Substitutions in a minibinder against a CoA-binding protein

The target is a CoA-binding protein from Ignavibacteria bacterium.

Target sequence: MTSLNQIQRFLSLKRIAFIGVSRSEKDYTRNLFREFQSRGYDVIPVNPMASEIEGLKCFGQVSEITPQPEAALVFTTAVPLQTIMDECNSTGVKNVWVYNGRDKGKEVEQVEDFSRTHGINFISGYCPFMFLKDSAFIHRFHGFFARLSGSYPVS

Starting binder: MTPLEKLVREANRVARLAERGEPDGDLQGFLFMAYDAIMANEDVDLDDPDVRELRRRVRRYQAQRAQ

This is the structural model for those sequences.
Amino acid sequence: MTSLNQIQRFLSLKRIAFIGVSRSEKDYTRNLFREFQSRGYDVIPVNPMASEIEGLKCFGQVSEITPQPEAALVFTTAVPLQTIMDECNSTGVKNVWVYNGRDKGKEVEQVEDFSRTHGINFISGYCPFMFLKDSAFIHRFHGFFARLSGSYPVS
Amino acid sequence: MTPLEKLVREANRVARLAERGEPDGDLQGFLFMAYDAIMANEDVDLDDPDVRELRRRVRRYQAQRAQ
């Protein structure tokens, strides 16, 4: 289960791959990408269907990135999550955060087990925006967060 | 109505707004955030018609984005 400590460890890193970031500028993954970038993260787009995103070279897969990213945010549902975890593990990416509206279930439980076995800091079920202080997203939806209280980790 | 039931209805309301409007990444992100919170709640009833509808809408959104 995800803890605040796991999230803080993830957000302390610098080079983050955005696996499945959208080709569409209006998609939530682009809002997140720009938010991380504006905060000084070295964000790297990964989408096999694009050559460039936000003016940056877009890679087809995580293993192509040099130097390797320290962490990955996973938005795609086009491939099994375990396939992405296998690639991250073999590449040496040991911090993985899945945010894509994916049902929590057997696939996530399998990946949680895999992550524990392979020393991967695995985060799911939480929106990265909630942990980026003073974001426009937080301010826009402040009233709804009170109704979500108790579902997000506290230390 | 329980807090969870209110959250499910609110999420469905946001999903309907997102379907009718121009693309809005913040509404989309909020929808997925709300959905993640609902599905993580131990008290969620997966057979509840409102929960089933929310799951259907979210999966449709995901499928549209994958194209």

All structures and effects on binding described here are computed predictions, not laboratory measurements.

Q: The starting binder is the first parent sequence, the best design so far. Its Phe30 packs against target Phe137, Phe141 and Phe144, while its Arg65 forms a salt bridge with target Asp27 and lies against Tyr28. What do F30G and R65E do together?

A: Predicted binding is reduced, and the parent sequence stays. The model cannot place the variant with confidence. Losing an aromatic ring and bringing a negative charge near target Asp27 could each contribute.

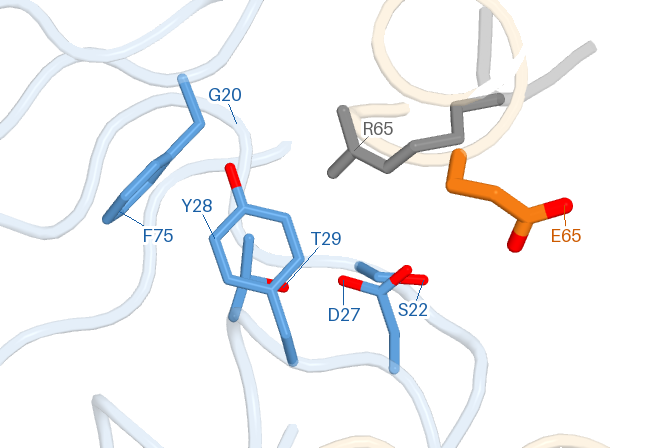
R65E near target Asp27 and Tyr28, with the old side chain gray, the new one orange and target residues blue. Dashes in these pictures mark polar contacts in a single prediction; the discussion ignores those that don't recur across predictions.

Q: Met39, in the binder's second helix, has no consistent contact with the target. What follows from M39L?

A: Predicted binding is essentially unchanged, so methionine stays. Leucine only grazes target Asp103, suggesting that this position contributes little.

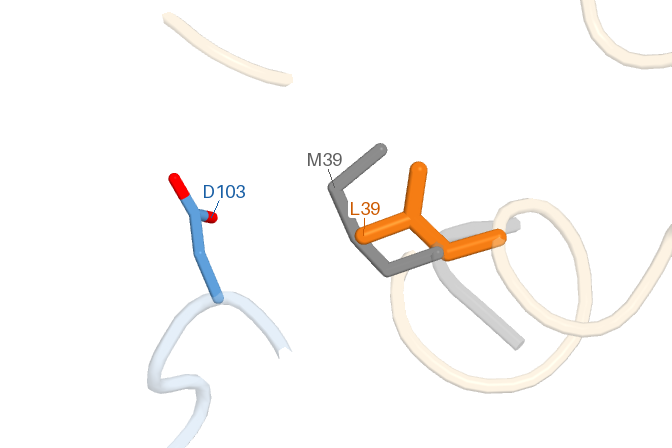
M39L beside target Asp103.

Q: In a binder loop, Pro23 rests on target Lys26 and Asp24 pairs with target Arg140. How does the combination of P23E and D24W fare?

A: It ranks lower and is dropped. No reliable pose emerges. Removing proline may loosen the loop, and tryptophan cannot supply a salt bridge, but the effects cannot be separated.

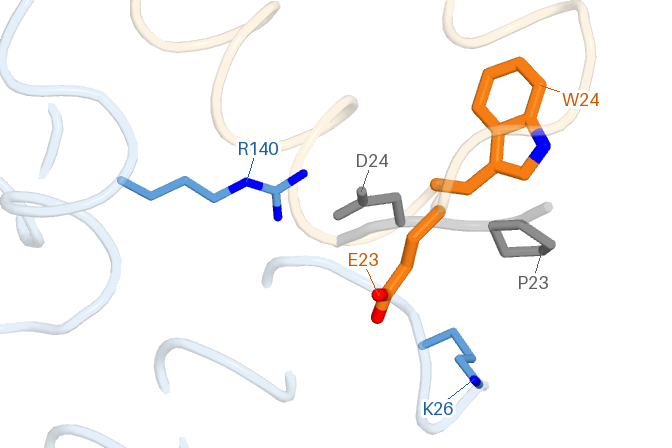
P23E and D24W laid onto the earlier design's pose, with target Lys26 and Arg140.

Q: Neither Ala34 in the binder's second helix nor Ala66 in its tail touches the target steadily. What happens with A34S and A66I?

A: The pair brings a large predicted gain and enters the parent sequence. The pose shifts: binder Ile66 packs on target Ser24 and makes a backbone hydrogen bond to Ser22, while binder Ser34 brushes target Phe141 and Phe145. A new foothold for the tail is a plausible cause, though neither substitution is tested alone.

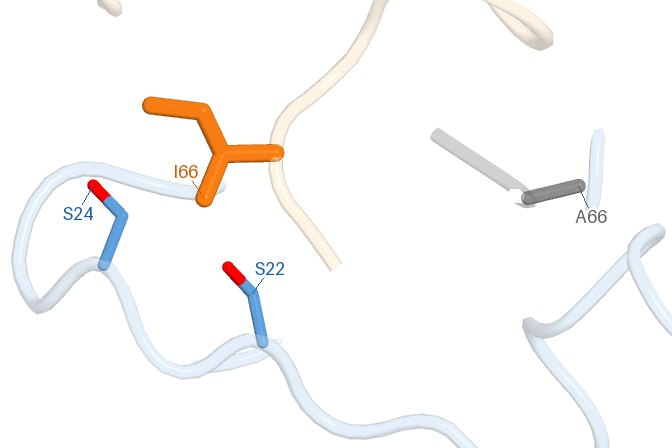
A66I with target Ser22 and Ser24, the old binder laid onto the new pose.

Q: Arg59, in the binder's third helix, forms a salt bridge with target Asp103. What is the effect of R59I?

A: The substitution is computed to be favorable and is kept. Isoleucine hardly reaches target Asp103, but binder Phe32, through its backbone, and Asp36 gain hydrogen bonds to target Tyr99. An exposed salt bridge is often worth little, and giving this one up may let the second helix settle closer to that tyrosine.

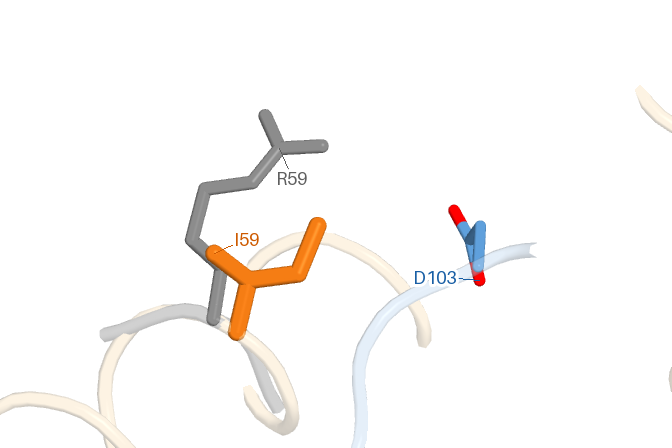
R59I beside target Asp103.

Q: Binder Leu27 packs on target Phe144, and binder Asn41 sits in a loop without steady contact. Where does a variant with L27Q and N41H rank?

A: Far lower, so it is set aside. Binder His41 reaches target Leu148, but Gln27 only skims target Arg140 and Phe141, and binder Asp26 loses its salt bridge to that arginine. A polar amide may be a poor replacement for leucine beside an aromatic surface, although the paired change leaves this unproven.

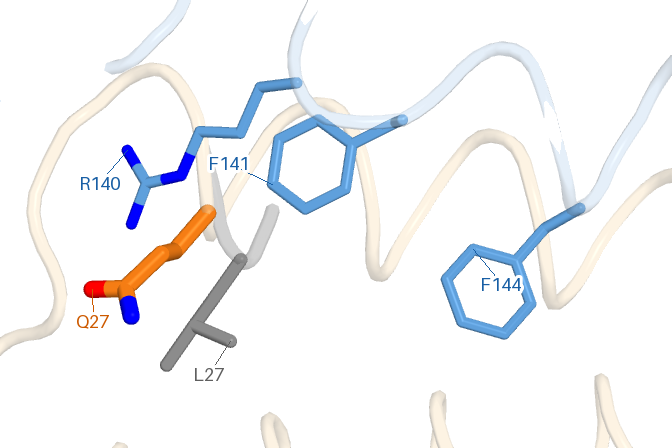
L27Q with target Arg140, Phe141 and Phe144.

Q: Gln62, in the binder's third helix, packs on target Asn100 and Gly101 and hydrogen-bonds to the Asn100 backbone. What does Q62Y do?

A: It produces a large predicted loss, and glutamine stays. Tyrosine retains the packing and bonds to the backbone of both target residues, so local contacts do not explain the result. Distant contacts rearrange, hinting that the ring may alter how the binder sits.

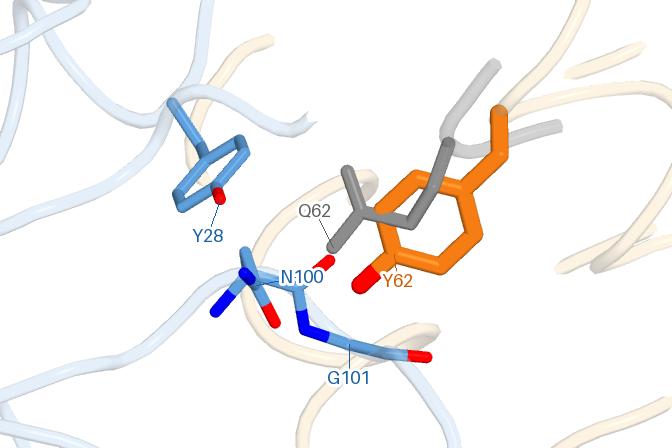
Q62Y with target Tyr28, Asn100 and Gly101.

Q: Gly29, in the binder's second helix, only just touches target Tyr28 and Phe137, and binder Asn41 has no regular partner. How do G29L and N41H perform together?

A: This variant is more likely to bind, by the model, and becomes the parent sequence. Binder Leu29 packs among target Tyr28, Phe129 and Phe137, binder Asp26 regains a hydrogen bond to target Asn31, and His41 makes no steady contact. Leucine probably helps by filling an aromatic hollow and favoring a helix, though it is not isolated here.

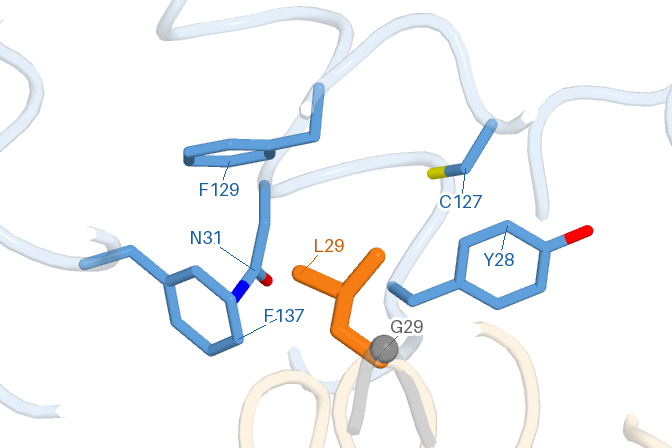
G29L among target Tyr28, Asn31, Cys127, Phe129 and Phe137.

Q: Binder Gln28 packs on target Asp27 and Tyr28, hydrogen-bonding to the former and to the latter's backbone. Binder Phe30 lies against target Phe141 and Phe144. What comes of Q28R with F30I?

A: Predicted binding is greatly reduced, and both are discarded. Binder Ile30 still packs on target Phe137, Phe141 and Phe145, but Arg28 scarcely meets target Tyr28. Losing glutamine's hydrogen bonds is a likely cost, and the branched isoleucine may also suit the helix poorly.

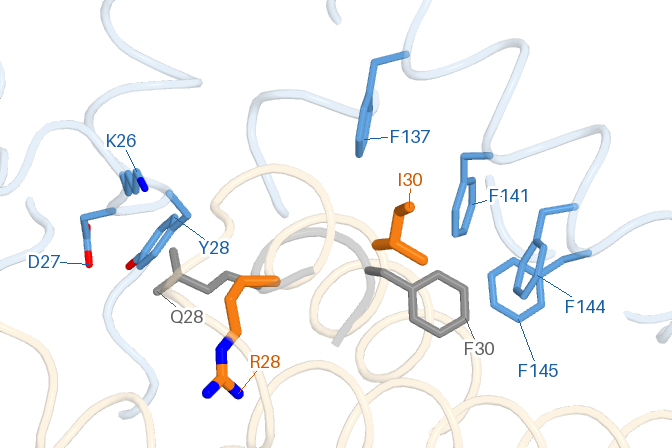
F30I and Q28R with target Asp27, Tyr28, Phe137, Phe141, Phe144 and Phe145.

Q: Binder Asp24 now only brushes target Lys26, while binder Phe30 packs on target Phe141 and Phe144. What about D24W with F30E?

A: The pair is computed to be unfavorable and is not kept. Binder Trp24 adds no real contact, and Glu30 retains only target Phe141. A carboxylate may be costly beside this nonpolar patch, or tryptophan may disturb the loop, where binder Pro23 loses its packing on target Lys26.

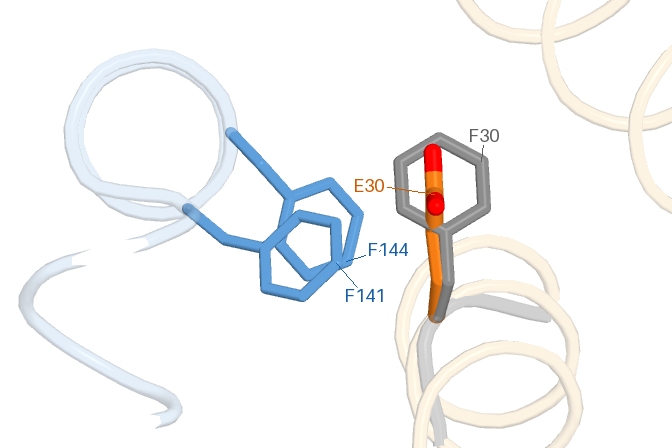
F30E with target Phe141 and Phe144.

Q: Binder Leu29 nestles against target Tyr28, Phe129 and Phe137, and binder Ser34 lightly touches target Phe144. What happens when L29G and S34A restore the starting residues?

A: There is a large predicted loss, so the parent sequence stands. Binder Ala34 packs on target Phe145, but Gly29 leaves the aromatic hollow nearly empty, and the hydrogen bond from binder Asp26 to target Asn31 disappears. This supports a role for leucine without excluding one for serine.

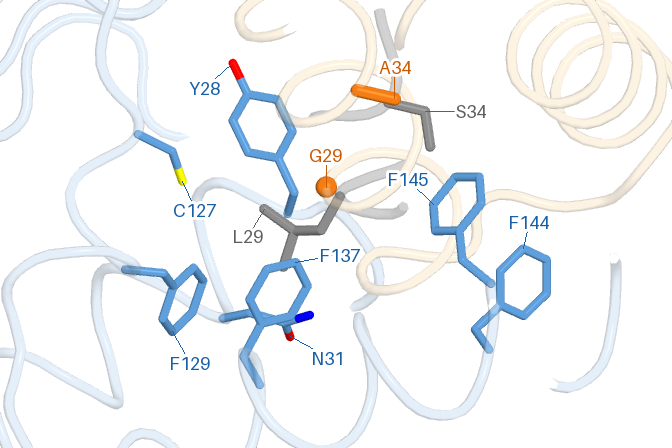
L29G and S34A with target Tyr28, Phe129, Phe137, Phe144 and Phe145.

Q: Leu7, in the binder's first helix, grazes target Phe144. Binder Arg65 pairs with target Asp27 and packs on Tyr28. How do L7D and R65H fare?

A: The variant is less likely to bind, by the model, and is dropped. Binder Asp7 gains a salt bridge to target Arg147, but His65 offers only a hydrogen bond to target Asp27, and binder Ile66 leaves target Ser24. The shorter, mostly neutral histidine may anchor the tail less well, while aspartate could weaken the first helix.

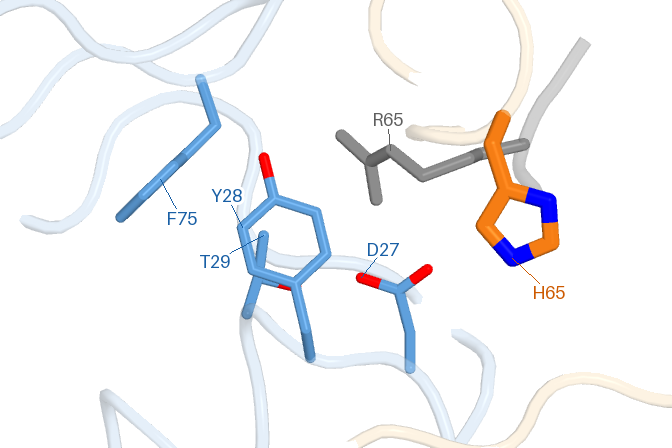
R65H with target Asp27, Tyr28, Thr29 and Phe75.

Q: Binder Gln62 packs on target Asn100 and Gly101. What does the similarly sized replacement Q62E do?

A: It ranks lower, and glutamine remains. Glutamate makes only glancing contact with target Asn100 and Arg102, and the backbone hydrogen bonds of binder Phe32 and Ile66 to the target are lost. Together with the tyrosine trial, this suggests a site that prefers a neutral side chain of modest size.

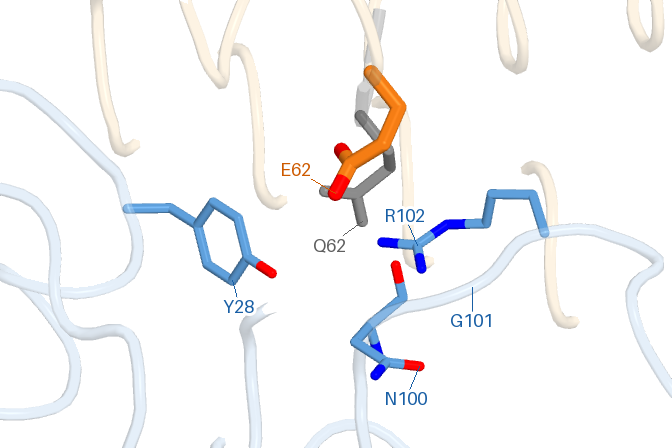
Q62E with target Tyr28, Asn100, Gly101 and Arg102.

Q: Binder Ser34 sits just within reach of target Phe144. What is the result of S34M?

A: Predicted binding is about the same, and serine stays. Methionine touches that ring just as lightly, so serine's hydroxyl appears dispensable and extra length finds little to grip.

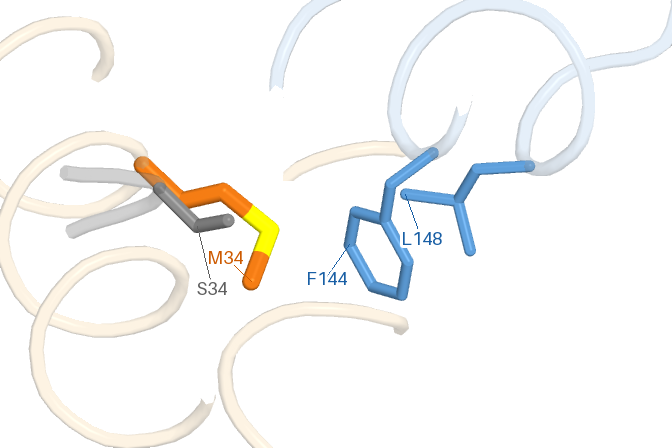
S34M with target Phe144 and Leu148.

Q: Tyr61, in the binder's third helix, makes no steady contact with the target. What follows from Y61V?

A: Predicted binding is improved, and valine joins the parent sequence. It makes no steady contact either, and binder Gln28 and Gln62 lose touch with target Asp27 and Asn100, respectively. The contacts do not explain the gain, which may arise within the binder.

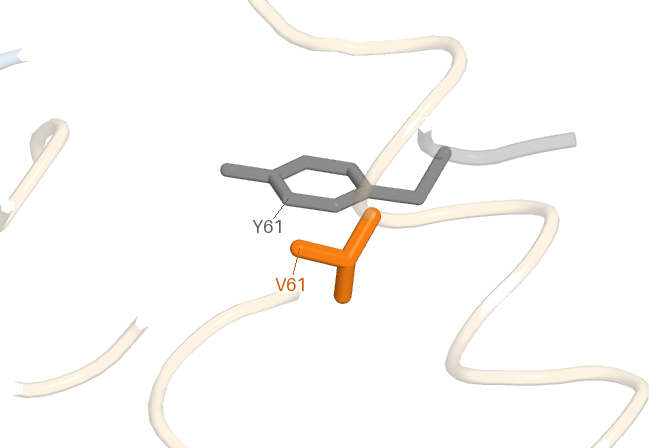
Y61V, with no target residue close enough to be drawn.

Q: Binder Phe30 packs on target Phe141. Binder Gln67 rests on target Met49 and shares a backbone hydrogen bond with Arg23. What do F30R and Q67R do?

A: The pair ranks about level with the parent sequence and is not adopted. Binder Arg30 packs on target Phe137 and Phe141, while Arg67 keeps the old contacts and adds target Asn47 and Ala78. Arginine's long hydrocarbon stem may stand in for the ring, or a gain at one position may mask a loss at the other.

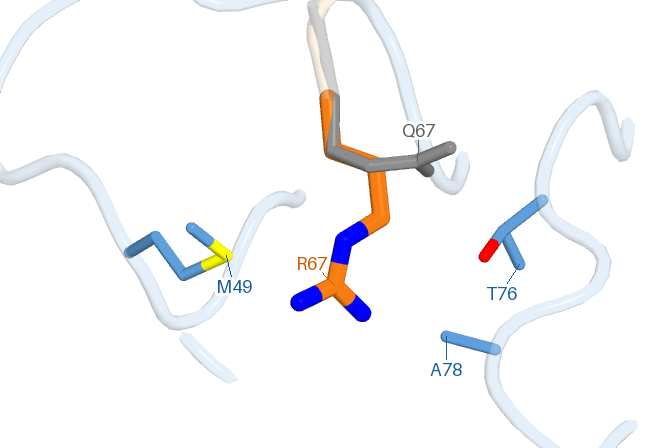
Q67R with target Met49, Thr76 and Ala78.

Q: Pro3, early in the binder's first helix, skims target Arg147. How does P3V compare?

A: The model sees no clear change, and proline stays. Valine has no lasting target contact, consistent with a position on the fringe of the interface.

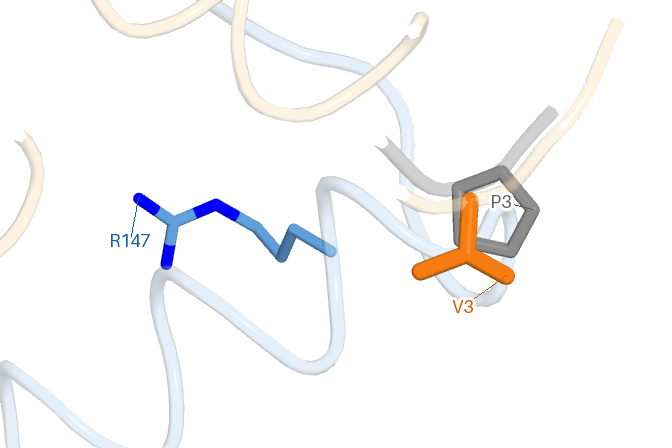
P3V near target Arg147.

Q: Binder Leu29 packs among target Tyr28, Phe129 and Phe137, and binder Arg65 engages target Asp27 and Tyr28. What happens with L29Y and R65K?

A: The combination is computed to be strongly unfavorable and is rejected. The model finds no dependable binding arrangement. Tyrosine may overfill the hollow, and lysine keeps the charge but lacks arginine's flat guanidinium group; either could matter.

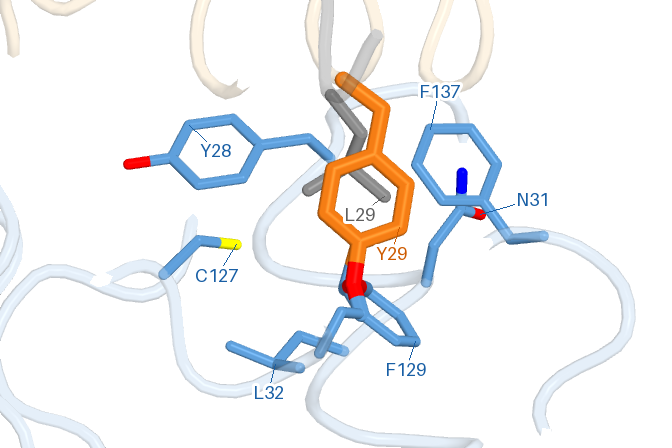
L29Y among target Tyr28, Asn31, Leu32, Cys127, Phe129 and Phe137.

The best design overall carries G29L, A34S, N41H, R59I, Y61V and A66I. It has a confidently modelled interface and ranks far higher than the start in predicted binding.

Final binder: MTPLEKLVREANRVARLAERGEPDGDLQLFLFMSYDAIMAHEDVDLDDPDVRELRRRVIRVQAQRIQ

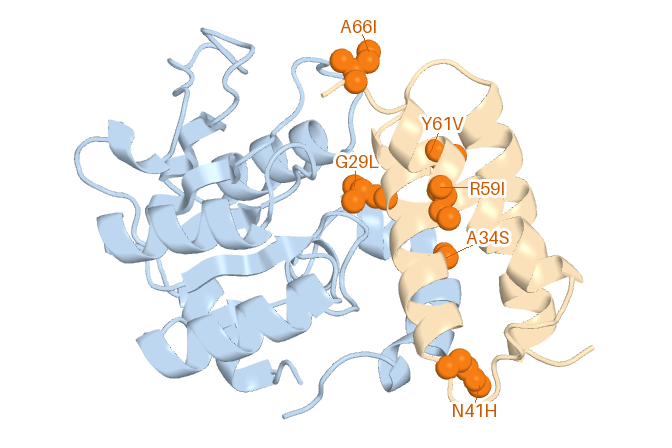
The whole final complex, with the target pale blue, the binder pale orange and side chains that differ from the start as orange spheres.

The predictions favor a binder that lays its second helix along the target's aromatic surface. Binder position 29 appears to need a medium-sized nonpolar residue such as leucine against target Tyr28, Phe129 and Phe137. Binder Met33 packs on target Cys127, Met130, Phe137 and Phe145, and binder Phe32 on target Tyr28 and Tyr99, though neither is varied. Position 30 has phenylalanine against target Phe141 and may tolerate arginine, while position 34 accepts serine or methionine.

Polar contacts surround this core. Binder Asp26 engages target Asn31 and Arg140, binder Gln28 bonds to the backbone of target Tyr28, and binder Asp36 bonds to target Tyr99. In the tail, the model favors Arg65 against target Asp27 and Tyr28, with Ile66 beside target Ser22 and Ser24. In the third helix it prefers Ile59, Val61 and Gln62, and has no need for a salt bridge from position 59 to target Asp103.

The clearest things to avoid, by these predictions, are tyrosine and glutamate at binder position 62. Paired substitutions also caution, less firmly, against tryptophan at 24, glutamine at 27, arginine at 28, glycine or tyrosine at 29, glycine, isoleucine or glutamate at 30, and replacing Arg65.